# Designing a nanobody against ribosomal protein bS6

The target is small ribosomal subunit protein bS6 from Candidatus Levybacteria.

Target sequence: MRKYQLVVVLKPDLKKDQKDKLFTDVKKLMGNVSGDKLESLGEKKLSYPIKRERRGEFAVLAFEADNIAQDFNKRIGIKEEVLRHLLVRN

Starting nanobody, numbered sequentially rather than by an antibody scheme: QVQLVETGGGLVQPGGSLRLSCTASGFTVSDYIMTWYRQAPGKQRELVAVIMDDRGNTNYTDSVRGRFTISRDNTKNMVYLQMNSLKPEDTAVYYCNVLFDESWGQGTQVTVSS

Here is the predicted structure of the unmutated complex.
Amino acid sequence: MRKYQLVVVLKPDLKKDQKDKLFTDVKKLMGNVSGDKLESLGEKKLSYPIKRERRGEFAVLAFEADNIAQDFNKRIGIKEEVLRHLLVRN
Amino acid sequence: QVQLVETGGGLVQPGGSLRLSCTASGFTVSDYIMTWYRQAPGKQRELVAVIMDDRGNTNYTDSVRGRFTISRDNTKNMVYLQMNSLKPEDTAVYYCNVLFDESWGQGTQVTVSS
């Protein structure tokens, strides 16, 4: 098992239930993950507009996995709620 | 106008240290997640370090973990990369940027060679 962090930038003003469903979907896209913990870094400015947004909610999902699905980056990029993402291996 | 200027690169021997600096103008670094990237000849630019807040929330690529430290000085509007125990494979042009920004400055060359 390796430790990872997924940094995401979300559209502003998502409701709690929308975020809960989104992260359930995101974990499904990753494959088999465990020990996940979500931390919000709050709403921050974007250096340029992304999907017409100038601000976004930044969050970090910490988790453990043996591997990440090969198509994860493509499939998370399709999610309307996700403006950007960065996957970092610890 | 938004600008990031990287300095502090140079030629060092293996095992040496360098401190890179990134001076920001036109925006406040504490409002953003700041990064260092590097690009070696013939390779894609890769993330080296990220500082997400001033409470120790930082991360590093595996090859530099334990050797490099990202930090920032919000009063000077600067970001730093302290690089210790340098190896030849750390040779690259190093860039400072706001996370997810696609505009790159000139960078600063780091060369680790006997």

All structures and outcomes here are computed rather than measured, with each effect judged by comparing predicted interfaces.

## 1. Y to L at position 32

Mutating Y to L at position 32, in the binder's CDR1, leaves predicted affinity about the same. The tyrosine rests against target K45 and S47, whereas leucine finds no steady partner. Binder D101 also loses its hydrogen bond to target S47, while binder D31 gains a backbone hydrogen bond to target K44, which may compensate. The starting design remains the parent, the design on which the next step builds.

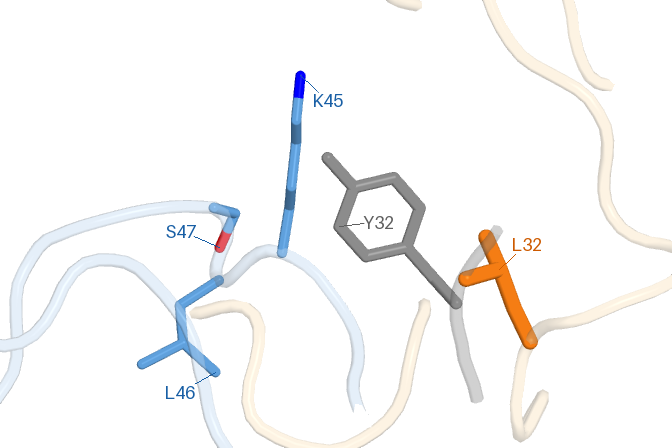
Y to L at position 32, with the old side chain in gray, the new one in orange, and target K45, L46 and S47 in blue. In every panel, a dashed line is a polar contact in that particular model; the text follows the consensus of the predictions, so the two can differ.

## 2. L to N at position 99, F to I at position 100

Two CDR3 mutations, L to N at position 99 and F to I at position 100, are together predicted to weaken binding greatly. In the parent, L99 contacts target L86, while F100 lies against target V9, R84, H85 and L86 and forms a backbone hydrogen bond to target Y48. The variant cannot be placed reliably on the target. Disruption of this largely hydrophobic cluster is a likely cause, though this step cannot separate the two mutations. Neither is kept.

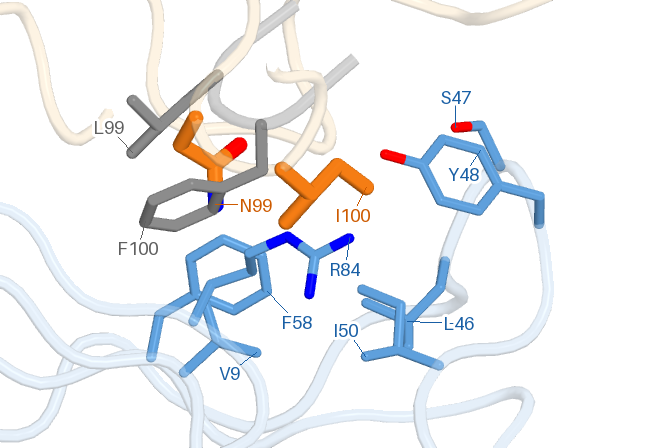
L to N at position 99 and F to I at position 100, with target residues including V9, Y48, F58 and R84.

## 3. F to K at position 100

With F to K at position 100, predicted affinity is far lower. No dependable binding arrangement emerges, so the lysine's contacts are unknown. A flexible, charged chain is probably a poor substitute for a flat ring against target V9 and L86, and target R84 may repel it. The parent keeps F100.

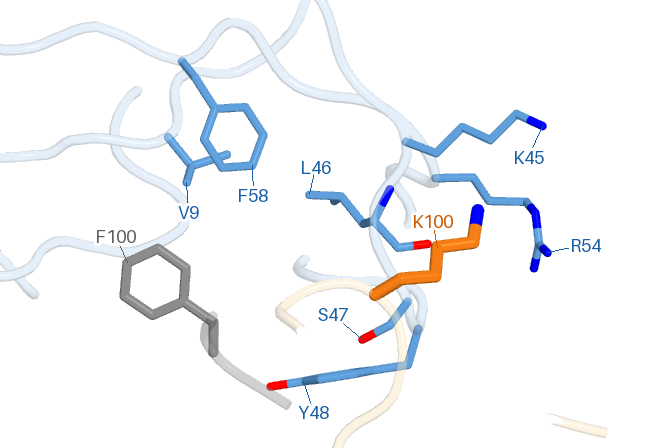
F to K at position 100, laid onto the parent's pose, with target residues including V9, Y48, R54 and F58.

## 4. L to Q at position 99

The modelled interface deteriorates sharply with L to Q at position 99. Leucine offers target L86 a nonpolar partner, and with glutamine the binder's placement becomes uncertain. Burying an amide there plausibly costs hydrogen bonds to water without replacing them. Position 99 thus matters even with F100 intact, and leucine stays.

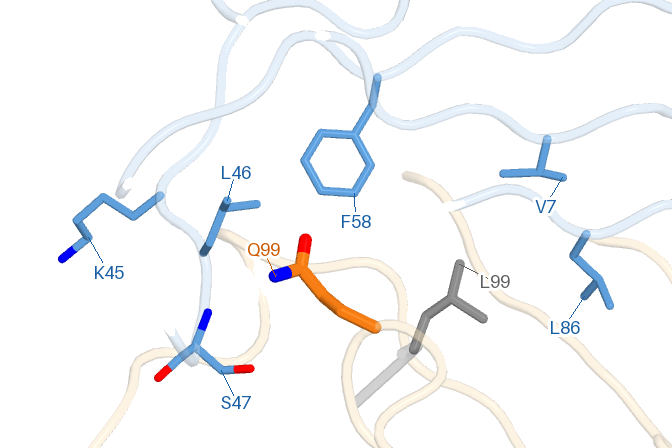
L to Q at position 99, with target residues including V7, F58 and L86.

## 5. V to T at position 98

Changing V to T at position 98 is predicted to diminish binding. This CDR3 valine only grazes target S47, so its contacts do not explain why the variant lacks a reliable placement. Threonine has a similar shape, but its hydroxyl might unsettle the base of the loop. The mutation is dropped.

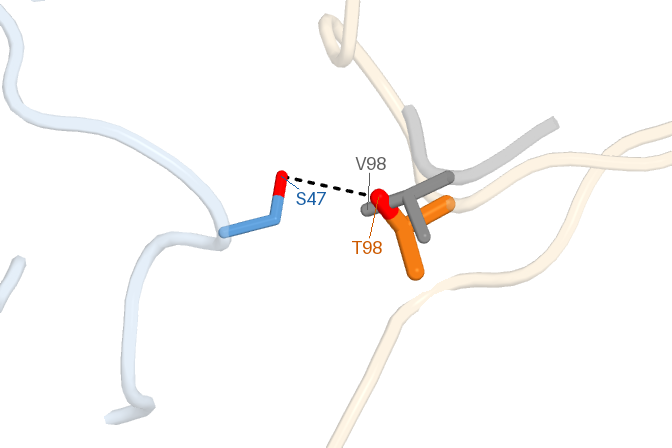
V to T at position 98, beside target S47.

## 6. M to I at position 52

The modelled interface improves with M to I at position 52, in CDR2. Methionine sits against target V7 and V60, while isoleucine only brushes these and target Q5 and L41. Elsewhere, binder D31 gains a backbone hydrogen bond to target K44, and binder Y32 loses contact with target K45. The local contacts offer no clear explanation, though a shorter, stiffer side chain may let the loops settle differently. This variant becomes the parent.

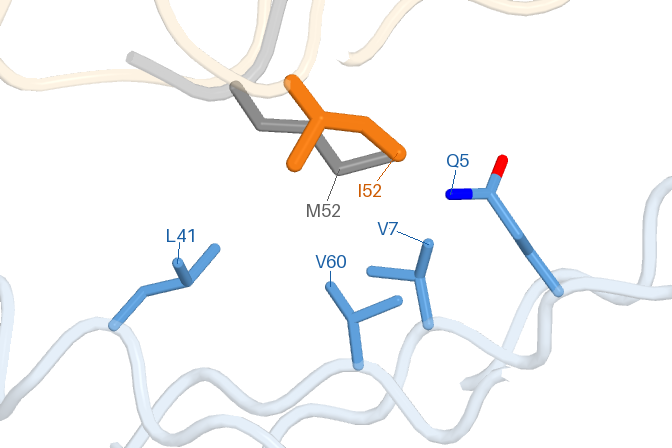
M to I at position 52, with target Q5, V7, L41 and V60.

## 7. I to T at position 33, N to G at position 57

Combining I to T at position 33 with N to G at position 57 is predicted to weaken binding severely. In the parent, I33 in CDR1 contacts target L41, and N57 in CDR2 hydrogen-bonds to target Q5. The variant has no trustworthy bound structure. Either the added polarity at 33 or the missing amide at 57 could be responsible, and both mutations are discarded.

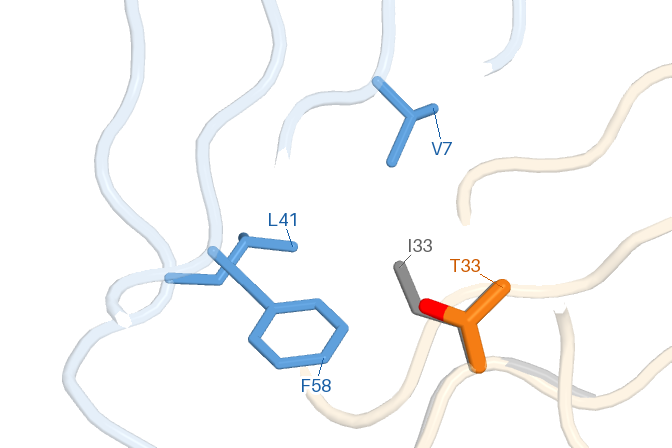
I to T at position 33, laid onto the parent's pose, with target V7, L41 and F58.

## 8. R to G at position 55, F to G at position 100

Predicted affinity is much lower after R to G at position 55 and F to G at position 100. Glycine can supply neither the salt bridge from binder R55 to target E39 nor the ring contacts of binder F100, and the docking becomes uncertain. Step 3 makes the lost ring a strong suspect, but the lost charge and extra loop flexibility may contribute. The parent is unchanged.

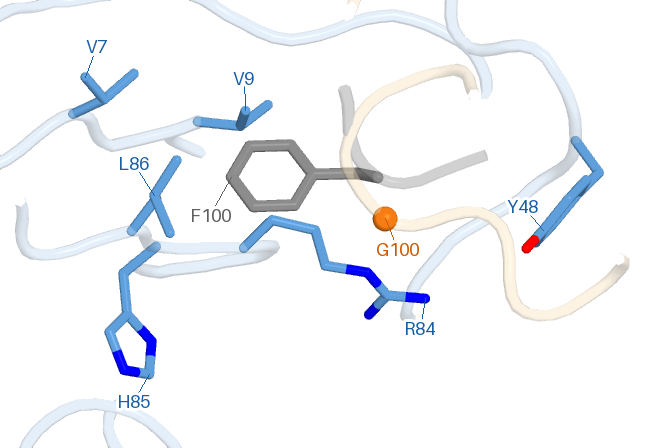
F to G at position 100, with target V7, V9, Y48, R84, H85 and L86.

## 9. N to M at position 57

With N to M at position 57, the modelled interface deteriorates. Asparagine's hydrogen bond to target Q5 gives way to a nonpolar contact with target V60. The specific polar pairing appears to be worth more than the added hydrophobic surface, and N57 is retained.

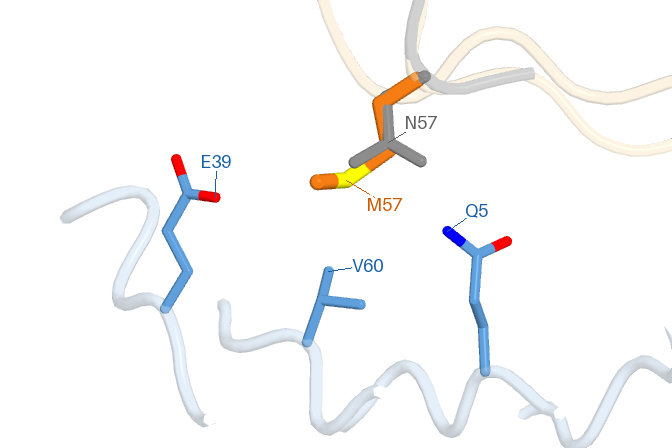
N to M at position 57, with target Q5, E39 and V60.

## 10. D to G at position 101

The CDR3 mutation D to G at position 101 is predicted to diminish binding. Both residues make only glancing contact with target S47 and Y48, so contacts do not account for the loss. Glycine may loosen the backbone next to binder F100. Aspartate stays.

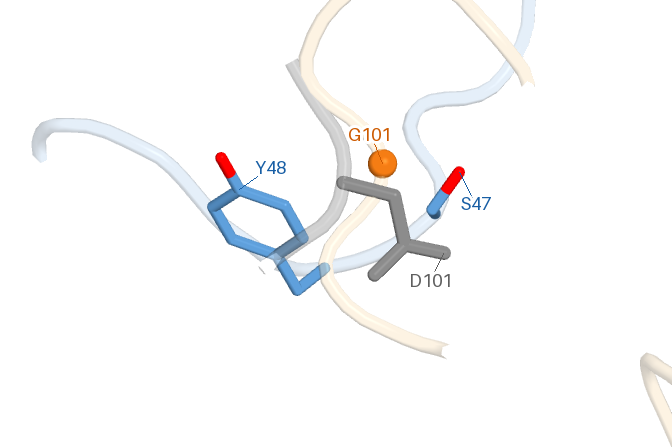
D to G at position 101, near target S47 and Y48.

## 11. D to A at position 31

Predicted affinity is essentially unchanged by D to A at position 31, in CDR1. Both residues hydrogen-bond to target K44 through the backbone, which suggests that the acidic side chain adds little. The parent keeps D31.

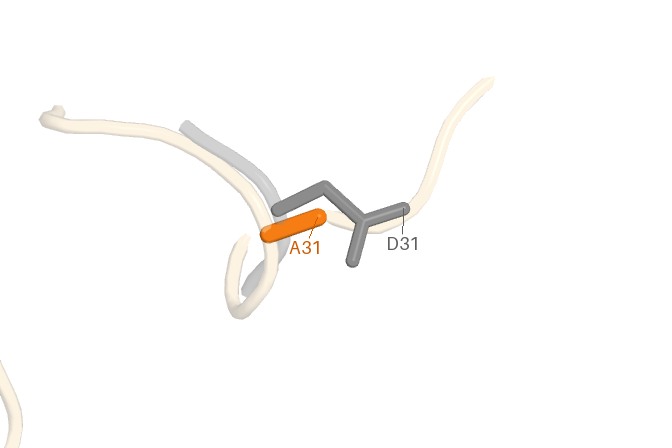
D to A at position 31, with no target residue close enough to be drawn.

## 12. D to W at position 31

Mutating D to W at position 31 is predicted to weaken binding. The backbone hydrogen bond to target K44 survives, leaving no lost contact to blame. Since alanine is tolerated, tryptophan's bulk is a likelier problem than the missing charge. The mutation is not carried forward.

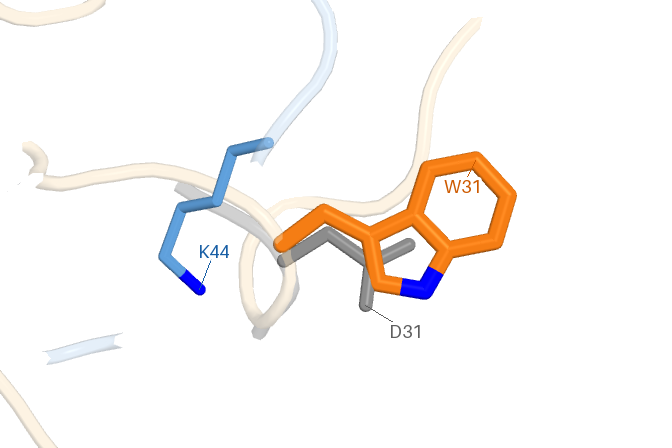
D to W at position 31, beside target K44.

## 13. D to N at position 53

In CDR2, D to N at position 53 is predicted to boost binding. Aspartate holds a negative charge close to target E39, while the neutral, similarly sized asparagine makes no lasting contact. Binder Y32 gains a contact with target K44, binder N59 loses a hydrogen bond to target Q5, and binder R65 loses contact with target N90. Relief of charge repulsion is the simplest reading, and this variant becomes the parent.

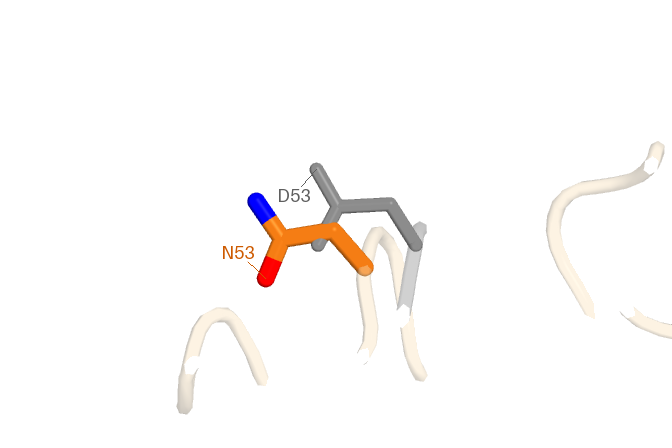
D to N at position 53, with no target residue near enough to appear.

## 14. E to R at position 102

Predicted affinity is higher with E to R at position 102, in CDR3. Glutamate lies against target Y48, hydrogen-bonds to it and forms a salt bridge with target R84. Arginine keeps only the packing against Y48, so the contacts alone do not explain the gain. Its flat, positive guanidinium group may suit the aromatic ring. R102 is carried forward.

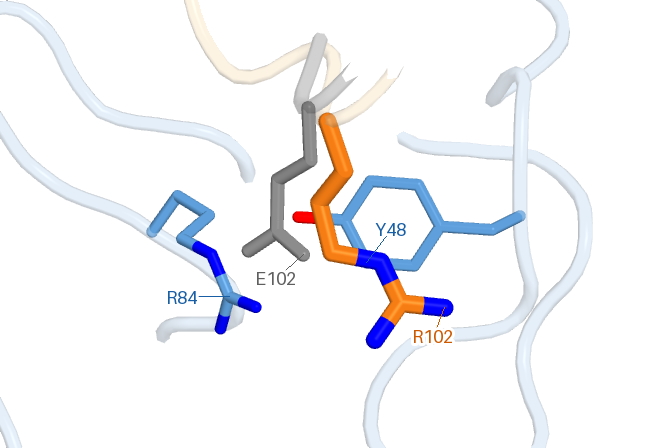
E to R at position 102, with target Y48 and R84.

## 15. V to M at position 50, T to K at position 58

Together, V to M at position 50 and T to K at position 58, both in CDR2, are predicted to strengthen binding. Valine has no steady contact, but the longer methionine reaches target L86 and V88. Binder residue 58 only skims target Q5 before and after. Binder Y32 gains a hydrogen bond to the backbone of target K45, while the binder's framework L47 loses contact with target L86. Better hydrophobic coverage is a plausible cause, although neither mutation is tested alone. Both enter the parent.

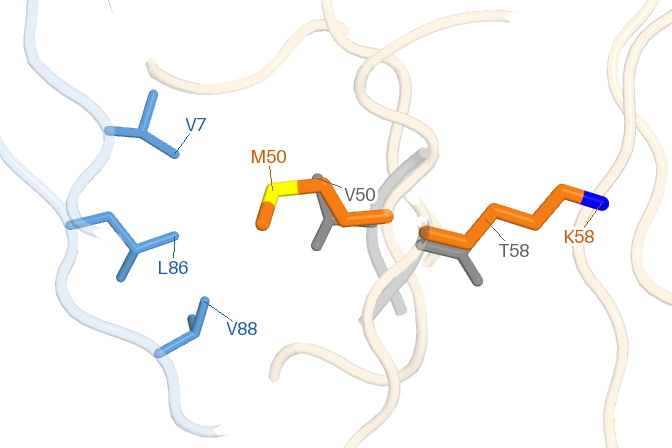
V to M at position 50 and T to K at position 58, with target V7, L86 and V88.

## 16. I to L at position 33

The modelled interface holds roughly steady with I to L at position 33. Leucine keeps the contact with target L41 and adds target V7. Binder I52 gains contact with target L41, and binder N53 hydrogen-bonds to target E39. However, binder M50 loses target V88, and binder N59 loses its hydrogen bond to target N90. These changes seem to cancel, and the parent keeps I33.

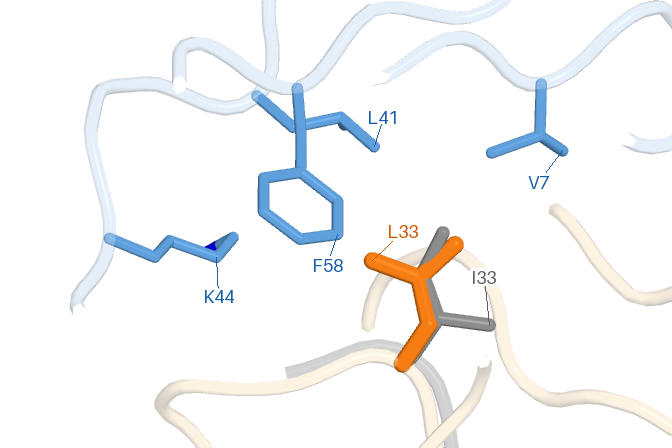
I to L at position 33, with target V7, L41, K44 and F58.

## The final design

The best design is the one from step 15. It carries V to M at position 50, M to I at position 52, D to N at position 53, T to K at position 58 and E to R at position 102. Its interface is modelled with confidence, and its predicted affinity is far higher than the starting design's.

Final sequence: QVQLVETGGGLVQPGGSLRLSCTASGFTVSDYIMTWYRQAPGKQRELVAMIINDRGNKNYTDSVRGRFTISRDNTKNMVYLQMNSLKPEDTAVYYCNVLFDRSWGQGTQVTVSS

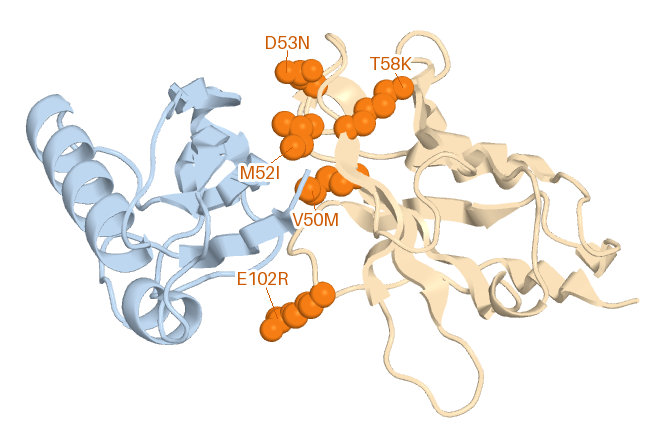
The final complex, with the target in pale blue, the binder in pale orange and the side chains that differ from the start as orange spheres.

## What this target wants from a binder

The predictions favor nonpolar side chains over the target's strands. Binder L99 and aromatic F100 form the core, between them covering target V7, V9 and L86. Binder M50 extends this to target V88, isoleucine or leucine at 33 meets target L41, and isoleucine is preferred to methionine at 52.

Around that core, the favored design makes polar links: binder N57 to target Q5, binder N59 to target R89 and N90, binder D62 to target R89, and binder D101 to target S47. Neutral asparagine suits binder position 53, and arginine suits 102, beside target Y48. CDR1 tolerates alanine at 31 and leucine at 32.

The predictions disfavor polar residues at binder positions 98 and 99, loss of the ring at 100, glycine at 101, methionine at 57, a bulky tryptophan at 31, and a negative charge at 53 near target E39.